A tryptophan on a surface loop marks this site on the 16S rRNA aminocarboxypropyltransferase of Candidatus Lokiarchaeota. A small helical binder reaches it with a loop of its own. All structures and outcomes here are computed, and real binding may differ.

Target: MAEPGQDPPAEHEATHRVPFPVQLHVLHLDQDDPKKCTSRKLNRFGLVRIHPSLRTVPVHSIKLDPFADAILGPGDRNAMLRSGLTVIDCSWNETTEGMFKRMRLKNGRRLGVDFLAANPINYAIPGKLSSVEALAASLIITGFLGEAEFLLSKFAWGHTFLELNAARIAEIKASFIDKGM

Starting binder: SREELRRELRRVLARIRRIAAAIENLERYMRSGGPSFKWVRPSRESPREHHRDLIARLRELIAEARRLAAELRQ

A model of the two together, with the target as the first chain:
């Protein structure tokens, strides 16, 4: 029971004081070139938790899955706040779809916006996002614009992601105003 | 100040270079005949929408650079 005249419940204070309201997870399945892995850089900053297998991934987190039927949208904001967001960091080849189907990821969502990549490897290619860009895209779509900017700020090219996609981001922002977000 | 104007012009020119390079790469991707994907399913209409938006952005930036250059000449 909170004392009269003072401290509200700890849940309120923890929510307002946490530096990042959405817990971010990366399922790291393959050892790609470590110099190009944006998720490892984010982990060094304490911004994501890296998982070597699905076993430790929060089962109820929203999972980015390009083969999911459901499209990520503003309605997923509360689920992300409660349970977090997970992206899959893997090699992308002809066997990838089968791998995703076999994992049967709970709460899978695909991106409904093919943002232009800003990473040096896939510059301006629609949808060929690095892990940090996939996380940022998901945060933008669900109304966490400041958090997306913060993640991207850790990379020299991160602000370019926002510049290349400014028109799409503006459309997304406008939709939040219409929905009272 | 003139130094602030020069800094702003340099920033606008850097943005122009990035947007122009993005347009060039997107045009090359569109000519390749097929989308590739990593996080989204391919769409044919989306690359054209992006291209239109980038061209409009480039035109705005060029106009801004011209205004700044004119102010520096005064």
């Amino acid at each position: 029971m909170a004392e009269p005249g003072q401290d509200p419940p700890a849940e309120h204070e923890a929510t307002h004081r946490v530096p990042f309201p959405v817990q971010l997870h990366v399922l790291h399945l393959d050892q790609d070139d470590p110099k190009k892995c944006t998720s490892r850089k984010l982990n060094r900053f304490g911004l994501v938790r890296i998982h070597p297998s699905l076993r430790t991934v929060p089962v109820h987190s929203i999972k980015l899955d390009p083969f999911a039927d459901a499209i990520l949208g503003p309605g997923d904001r509360n689920a992300m706040l409660r349970s977090g967001l997970t992206v899959i960091d893997c090699s992308w080849n002809e066997t990838t779809e089968g791998m995703f189907k076999r994992m049967r990821l709970k709460n899978g969502r695909r991106l409904g916006v093919d943002f232009l990549a800003a990473n040096p490897i896939n510059y301006a290619i629609p949808g060929k996002l690095s892990s940090v860009e996939a996380l940022a895209a998901s945060l933008i779509i669900t109304g966490f614009l400041g958090e997306a900017e913060f993640l991207l700020s850790k990379f020299a090219w991160g602000h370019t992601f926002l510049e290349l996609n400014a028109a799409r981001i503006a459309e997304i922002k406008a939709s939040f105003i219409d929905k009272g977000m | 100040s003139r130094e602030e104007l020069r800094r702003e012009l340099r920033r606008v020119l850097a943005r122009i270079r990035r947007i122009a390079a993005a347009i060039e790469n997107l045009e090359r991707y569109m000519r390749s005949g097929g989308p590739s994907f990593k996080w989204v399913r391919p769409s044919r209409e989306s690359p054209r929408e992006h291209h239109r938006d980038l061209i409009a952005r480039l035109r705005e930036l060029i106009a801004e650079a011209r205004r700044l250059a004119a102010e520096l000449r005064q």

That tryptophan is target W92. Every replacement is in the binder, and each variant is compared with the reference, the best design so far.

## Positions 26 and 37

Problem: Binder L26, in helix 1, rests on target P126, and loop residue F37 on target F67. What do L26→A and F37→W do?

Solution: Predicted binding is greatly reduced, with no reliable placement. Lost nonpolar contact or a crowding ring could be responsible.

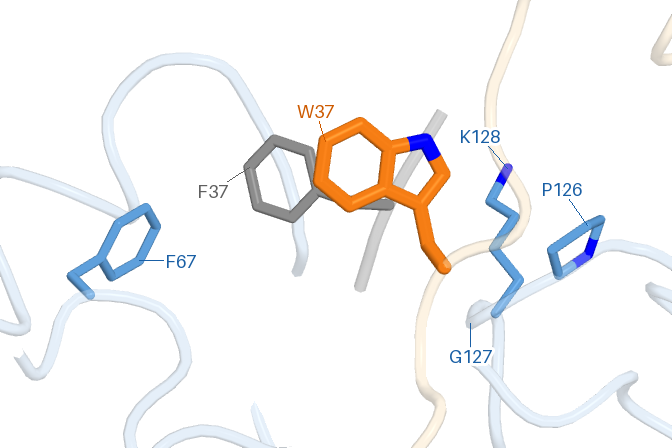
F37→W, overlaid on the reference pose near F67 and P126, with the old side chain gray, the new one orange and target residues blue. In every panel, a dashed line is a polar contact in that particular model; the discussion ignores those that don't recur across predictions.

## Positions 29 and 36

Problem: Y29, in helix 1, covers target I125 and P126, which loop residue S36 grazes. How do Y29→Q and S36→A fare?

Solution: The pair is predicted to be very harmful, and the binder's position becomes uncertain. Glutamine may cover this nonpolar patch poorly, though serine's lost hydroxyl could also matter.

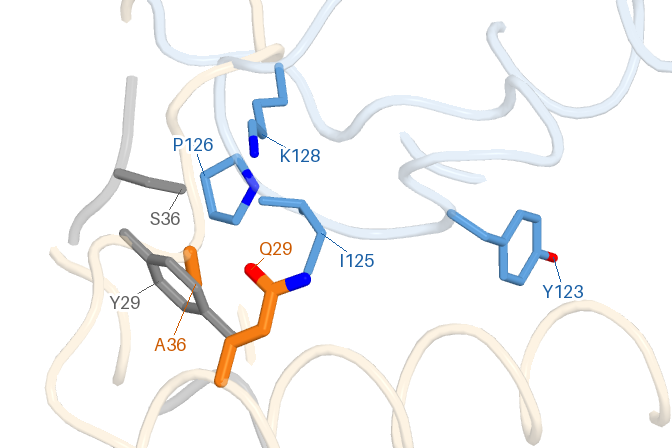
Y29→Q and S36→A, overlaid on the reference pose near I125, P126 and K128.

## Positions 21 and 22

Problem: In helix 1, A21 brushes target Y123 and A22 sits against it. What follows from A21→I and A22→T?

Solution: This is a much poorer predicted binder, without a dependable pose. Branched side chains may crowd the tyrosine or strain the helix.

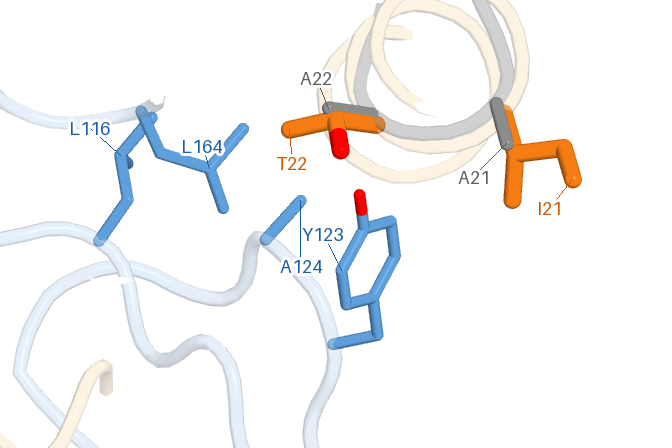
A21→I and A22→T, overlaid on the reference pose near Y123 and A124.

## Positions 19 and 26

Problem: Helix 1 skims target L164 with I19 and meets target P126 with L26. What about I19→L with L26→K?

Solution: The variant is predicted to bind far more weakly, and no convincing complex emerges. A charge against proline is the likelier culprit, but neither replacement is tested alone.

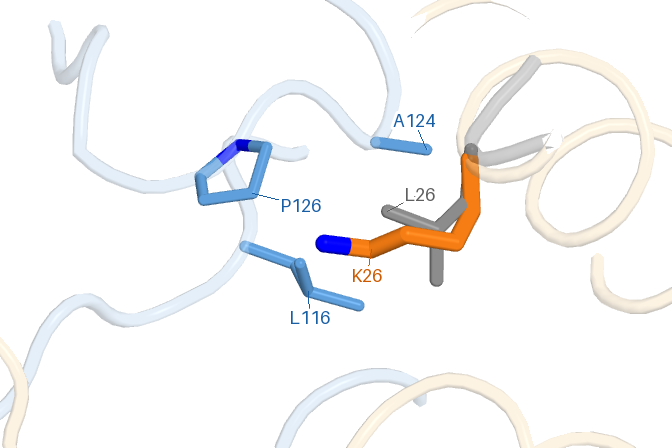
L26→K, overlaid on the reference pose near L116 and P126.

## Position 38

Problem: Loop residue K38 lies against target W92 and hydrogen-bonds to the backbone of target G127 and L129. What does K38→N do?

Solution: It is predicted to be very harmful, leaving the pose unresolved. Asparagine may favor another loop shape, though no contacts are available to confirm this.

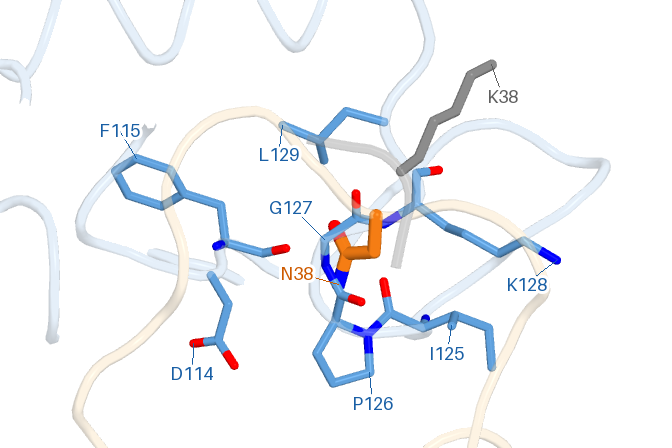
K38→N, overlaid on the reference pose near G127, K128 and L129.

## Position 37

Problem: The ring of loop residue F37 meets target F67. How does F37→Y compare?

Solution: Predicted binding is essentially unchanged. Tyrosine only grazes target P66, F67 and W92, suggesting that close ring packing here is dispensable.

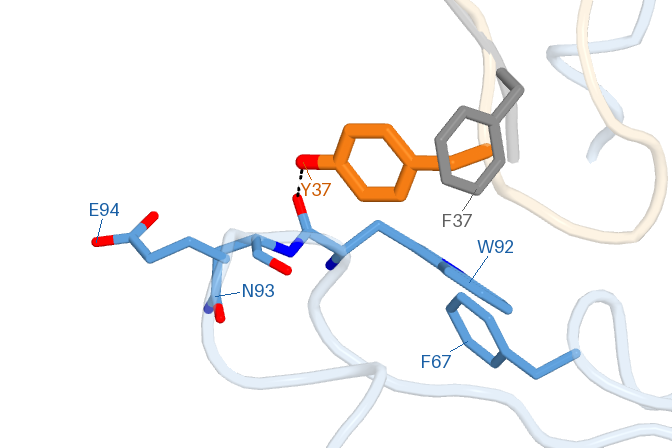
F37→Y beside F67 and W92.

## Position 15

Problem: R15, in helix 1, lies along target E163 and forms a salt bridge with it. What happens with R15→H?

Solution: Predicted binding drops sharply, and the binder finds no trustworthy placement. Histidine is shorter, stiffer and mostly neutral, so its shape may matter as much as its charge.

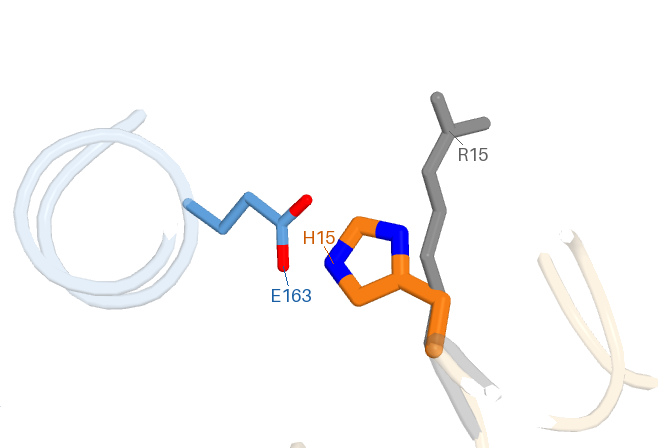
R15→H, overlaid on the reference pose beside E163.

## Positions 21 and 54

Problem: A21 lightly touches target Y123, while L54, in helix 2, nestles against target L116 and L164. What do A21→V and L54→R bring?

Solution: The result is a far poorer predicted binder with no settled pose. Burying arginine among leucines is probably costly, although valine may contribute.

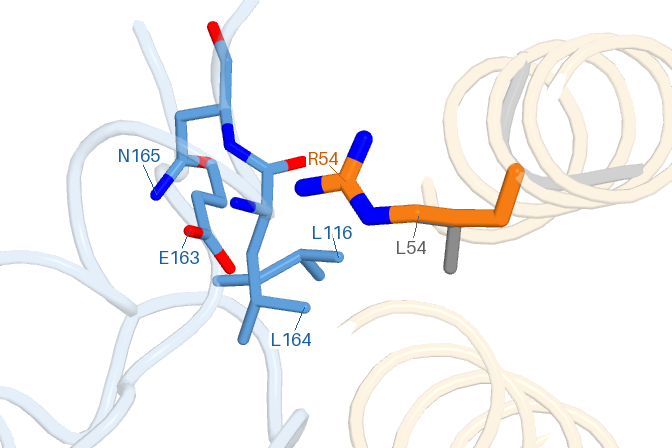
L54→R, overlaid on the reference pose near L116 and L164.

## Position 25

Problem: N25, in helix 1, hydrogen-bonds to the backbone of target Y123. What is the effect of N25→M?

Solution: Predicted binding is greatly reduced. Methionine merely brushes target Y123 and A124. Binder S43 gains contact with target D114, but S46 loses its hydrogen bond there, and K38 and W39 lose contacts with target L129. The asparagine's bond probably helps align the whole binder.

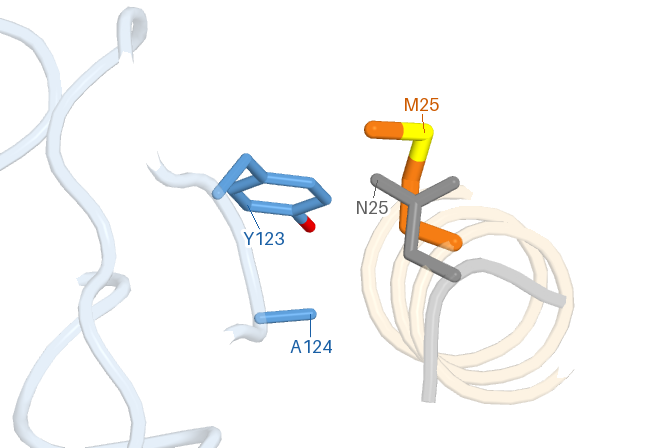
N25→M beside Y123 and A124.

## Position 49

Problem: E49, in helix 2, forms a salt bridge with target R168. How does E49→D fare?

Solution: It is predicted to be harmless. The shorter aspartate hardly reaches the arginine, so the bridge seems to add little. Elsewhere, binder R41 meets target F67, and K38 loses its bond to target L129.

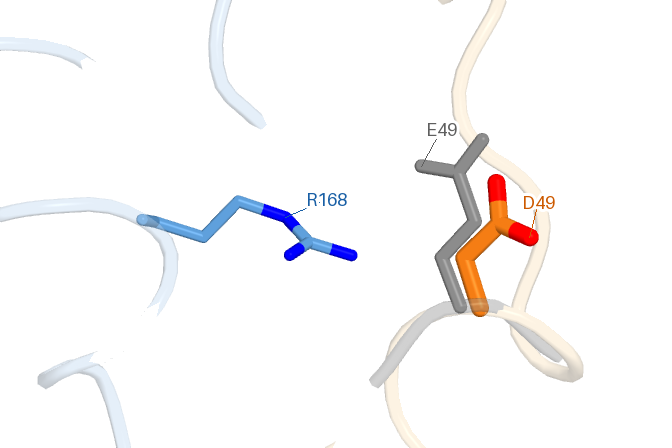
E49→D beside R168.

## Position 38 again

Problem: K38 touches target W92 and bonds to the backbone of target G127 and L129. What does K38→F do?

Solution: The variant is predicted to bind much more weakly, with no reliable pose. A rigid ring may not fit where the two loops meet.

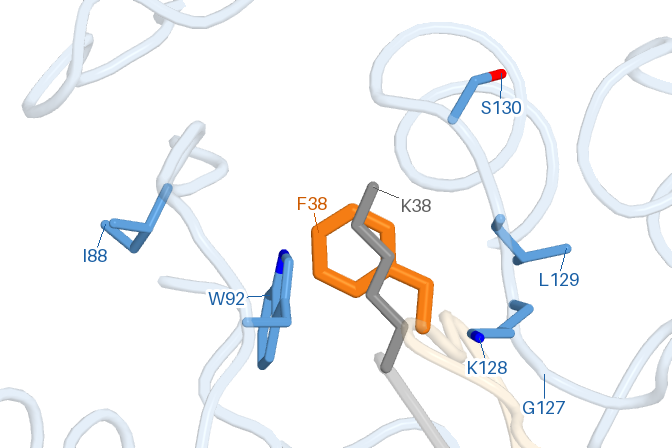
K38→F, overlaid on the reference pose near W92, G127 and L129.

## Positions 40 and 50

Problem: Loop residue V40 contacts target L111, D114 and G127. H50, in helix 2, hydrogen-bonds to target D114 and R168 and touches target L116. What comes of V40→T and H50→L?

Solution: Predicted binding is improved, and this variant becomes the reference. T40 only skims target P66, while L50 settles on target L116 and P126. Binder L26 now reaches L116 too. A fuller nonpolar cluster may outweigh the lost hydrogen bonds, though the two replacements share the credit.

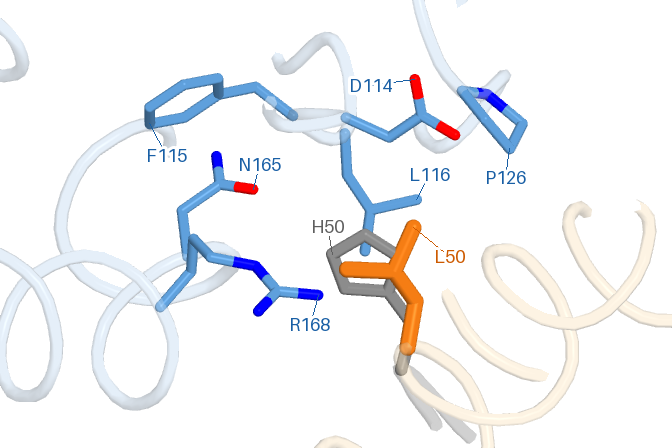
H50→L among D114, L116, P126 and R168.

## Positions 40 and 49

Problem: T40 grazes target P66, and E49 pairs with target R168. What about T40→V with E49→V?

Solution: Predicted binding is about the same, so the reference stays. V40 rests on target W92, and V49 scarcely touches the arginine. The bridge again looks optional, and keeping the gain without threonine points toward L50 as its source.

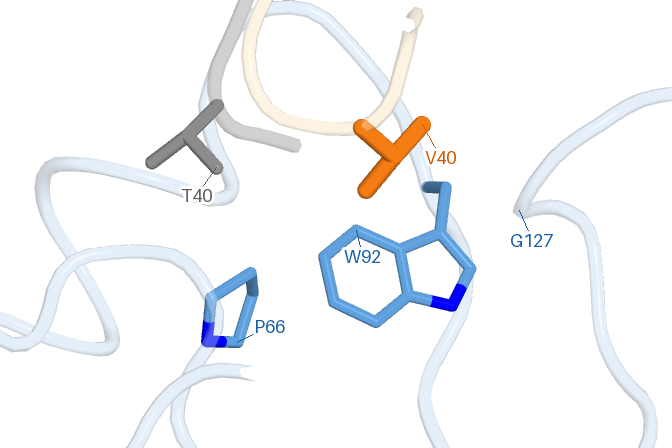
T40→V near P66 and W92, with the old binder overlaid on the new pose.

## Position 47

Problem: P47, early in helix 2, has no lasting contact with the target. What does P47→N do?

Solution: It is predicted to be helpful and is carried into the reference. Asparagine only brushes target P126, but the binder's loop gains contacts: S36 hydrogen-bonds to target K128, F37 meets target F67, and W39 pairs backbones with target G127. The benefit is probably indirect, with proline's removal letting the loop settle.

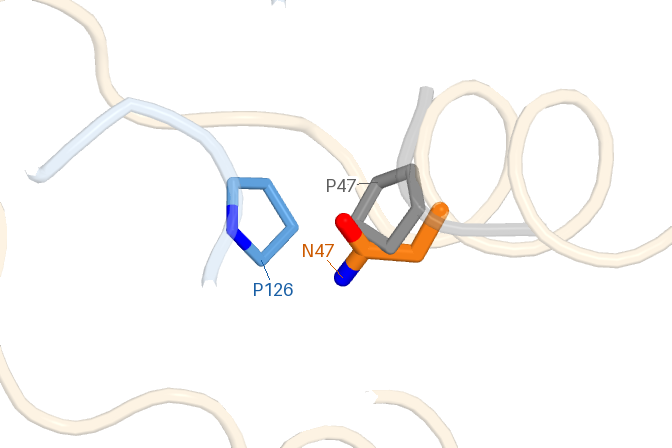
P47→N beside P126.

## Positions 22 and 53

Problem: A22 sits against target Y123, and D53, in helix 2, against target A167. How do A22→Q and D53→W fare?

Solution: Predicted binding falls steeply, and no credible placement remains. Both replacements add bulk where the helices meet the target, so either could push it away.

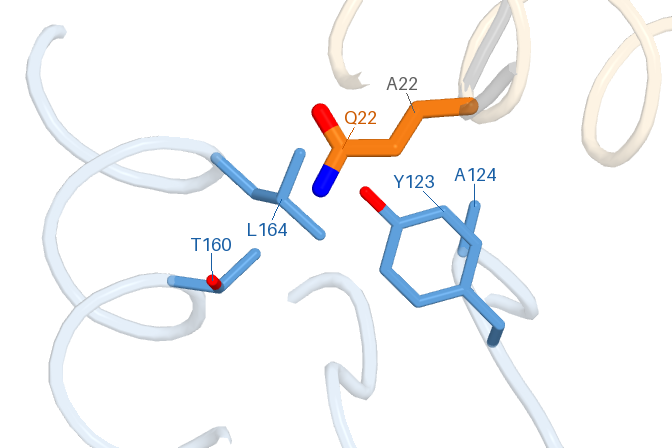
A22→Q, overlaid on the reference pose near Y123, T160 and L164.

## Positions 15 and 38

Problem: R15 bridges to target E163, while K38 lies on target W92 and K128 and bonds to the target's L129 backbone. What follows from R15→M and K38→G?

Solution: Together they are predicted to be harmless, and the reference stays. M15 still lies along E163, though neither it nor binder R18 bridges to it. G38 makes only glancing contacts, while binder I19 gains target L164 and W39 gains target F100, perhaps compensating. Neither charge appears essential in this design.

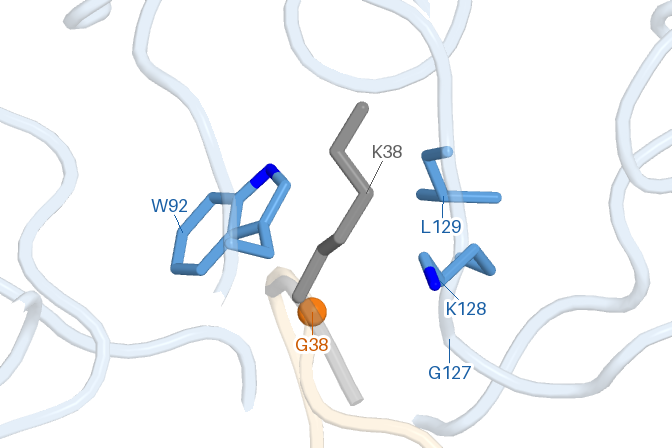
K38→G near W92, G127 and K128.

## Positions 38 and 39

Problem: K38 touches target W92 and K128. W39 fills a pocket lined by target L64, P66, V87, I88, W92, L129 and A134. What do K38→S and W39→Q do?

Solution: Predicted binding is roughly unchanged, and neither is kept. S38 lies against target G127 and K128. Q39 fills less of the pocket but retains the backbone bond to G127, which may matter more than the ring. Binder F37 shifts from target F67 to N93 and E94, and S36 loses its bond to K128.

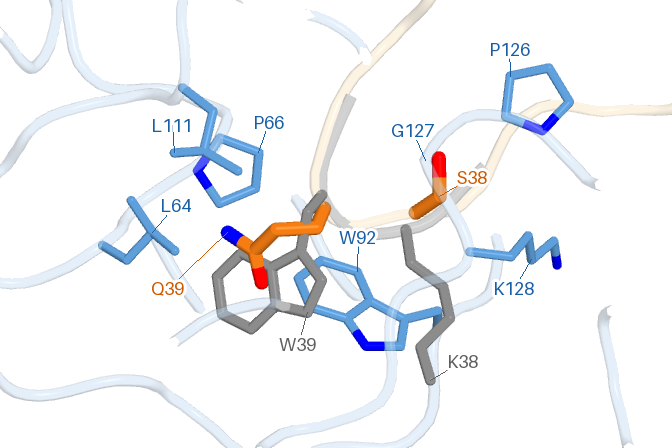
K38→S and W39→Q near L64, W92, G127 and K128.

## Positions 15 and 26

Problem: R15 pairs with target E163, and L26 covers target L116 and P126. What happens with R15→L and L26→A?

Solution: The variant is a poorer predicted binder. L15 still touches E163, but A26 loses hold of the target. Binder R18 gains a hydrogen bond to target T160, and E49 approaches the like-charged target E171. Since methionine is tolerated at 15, the gap at 26 is the likelier cause.

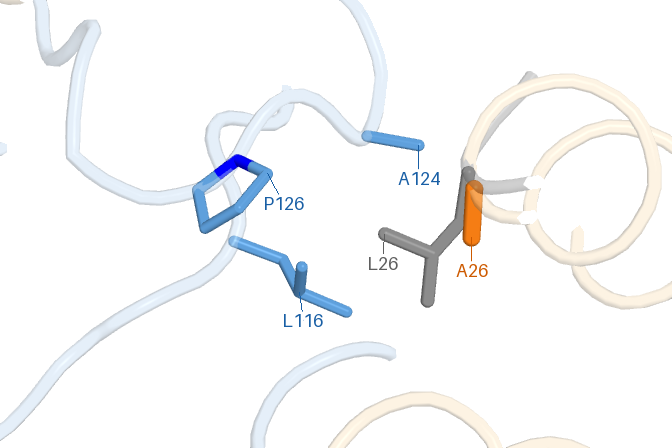
L26→A near L116 and P126.

## The resulting design

The best design carries V40→T, P47→N and H50→L, and is predicted to bind far more tightly than the start. In its confidently modelled interface, T40 touches target L111 and hydrogen-bonds to target D114.

Final binder: SREELRRELRRVLARIRRIAAAIENLERYMRSGGPSFKWTRPSRESNRELHRDLIARLRELIAEARRLAAELRQ

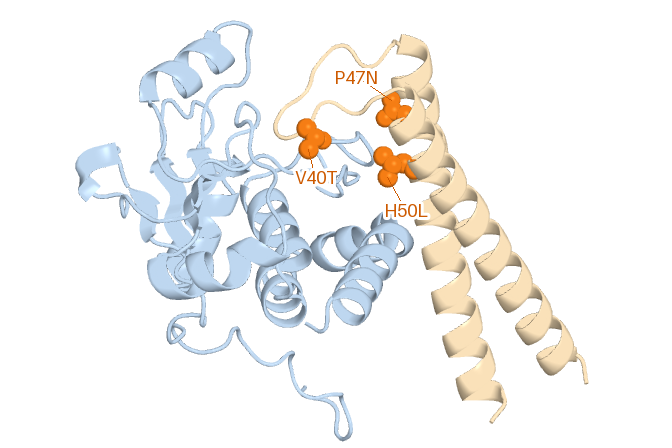
The final complex, with the target pale blue, the binder pale orange and the changed side chains as orange spheres.

## What this target wants

The predictions favor nonpolar cover over target L116, I125, P126 and L164, supplied by binder L26, Y29, L50 and L54. Variants that shrink these residues or introduce charge fare poorly, although always alongside another replacement. Against target Y123, they favor a small residue at 22 and asparagine at 25 to bond with the backbone.

The binder's loop does well with backbone pairing between position 39 and target G127, and with asparagine rather than proline at 47. W39 fills the pocket beside target W92, yet glutamine is tolerated there alongside S38. Position 38 accepts lysine or, in the later paired variants, glycine or serine.

The salt bridges to target E163 and R168 look optional, provided position 15 keeps a long, flexible side chain. The predictions argue against histidine at 15, methionine at 25, asparagine or phenylalanine at 38 and, less certainly, added bulk at 21, 22 and 53.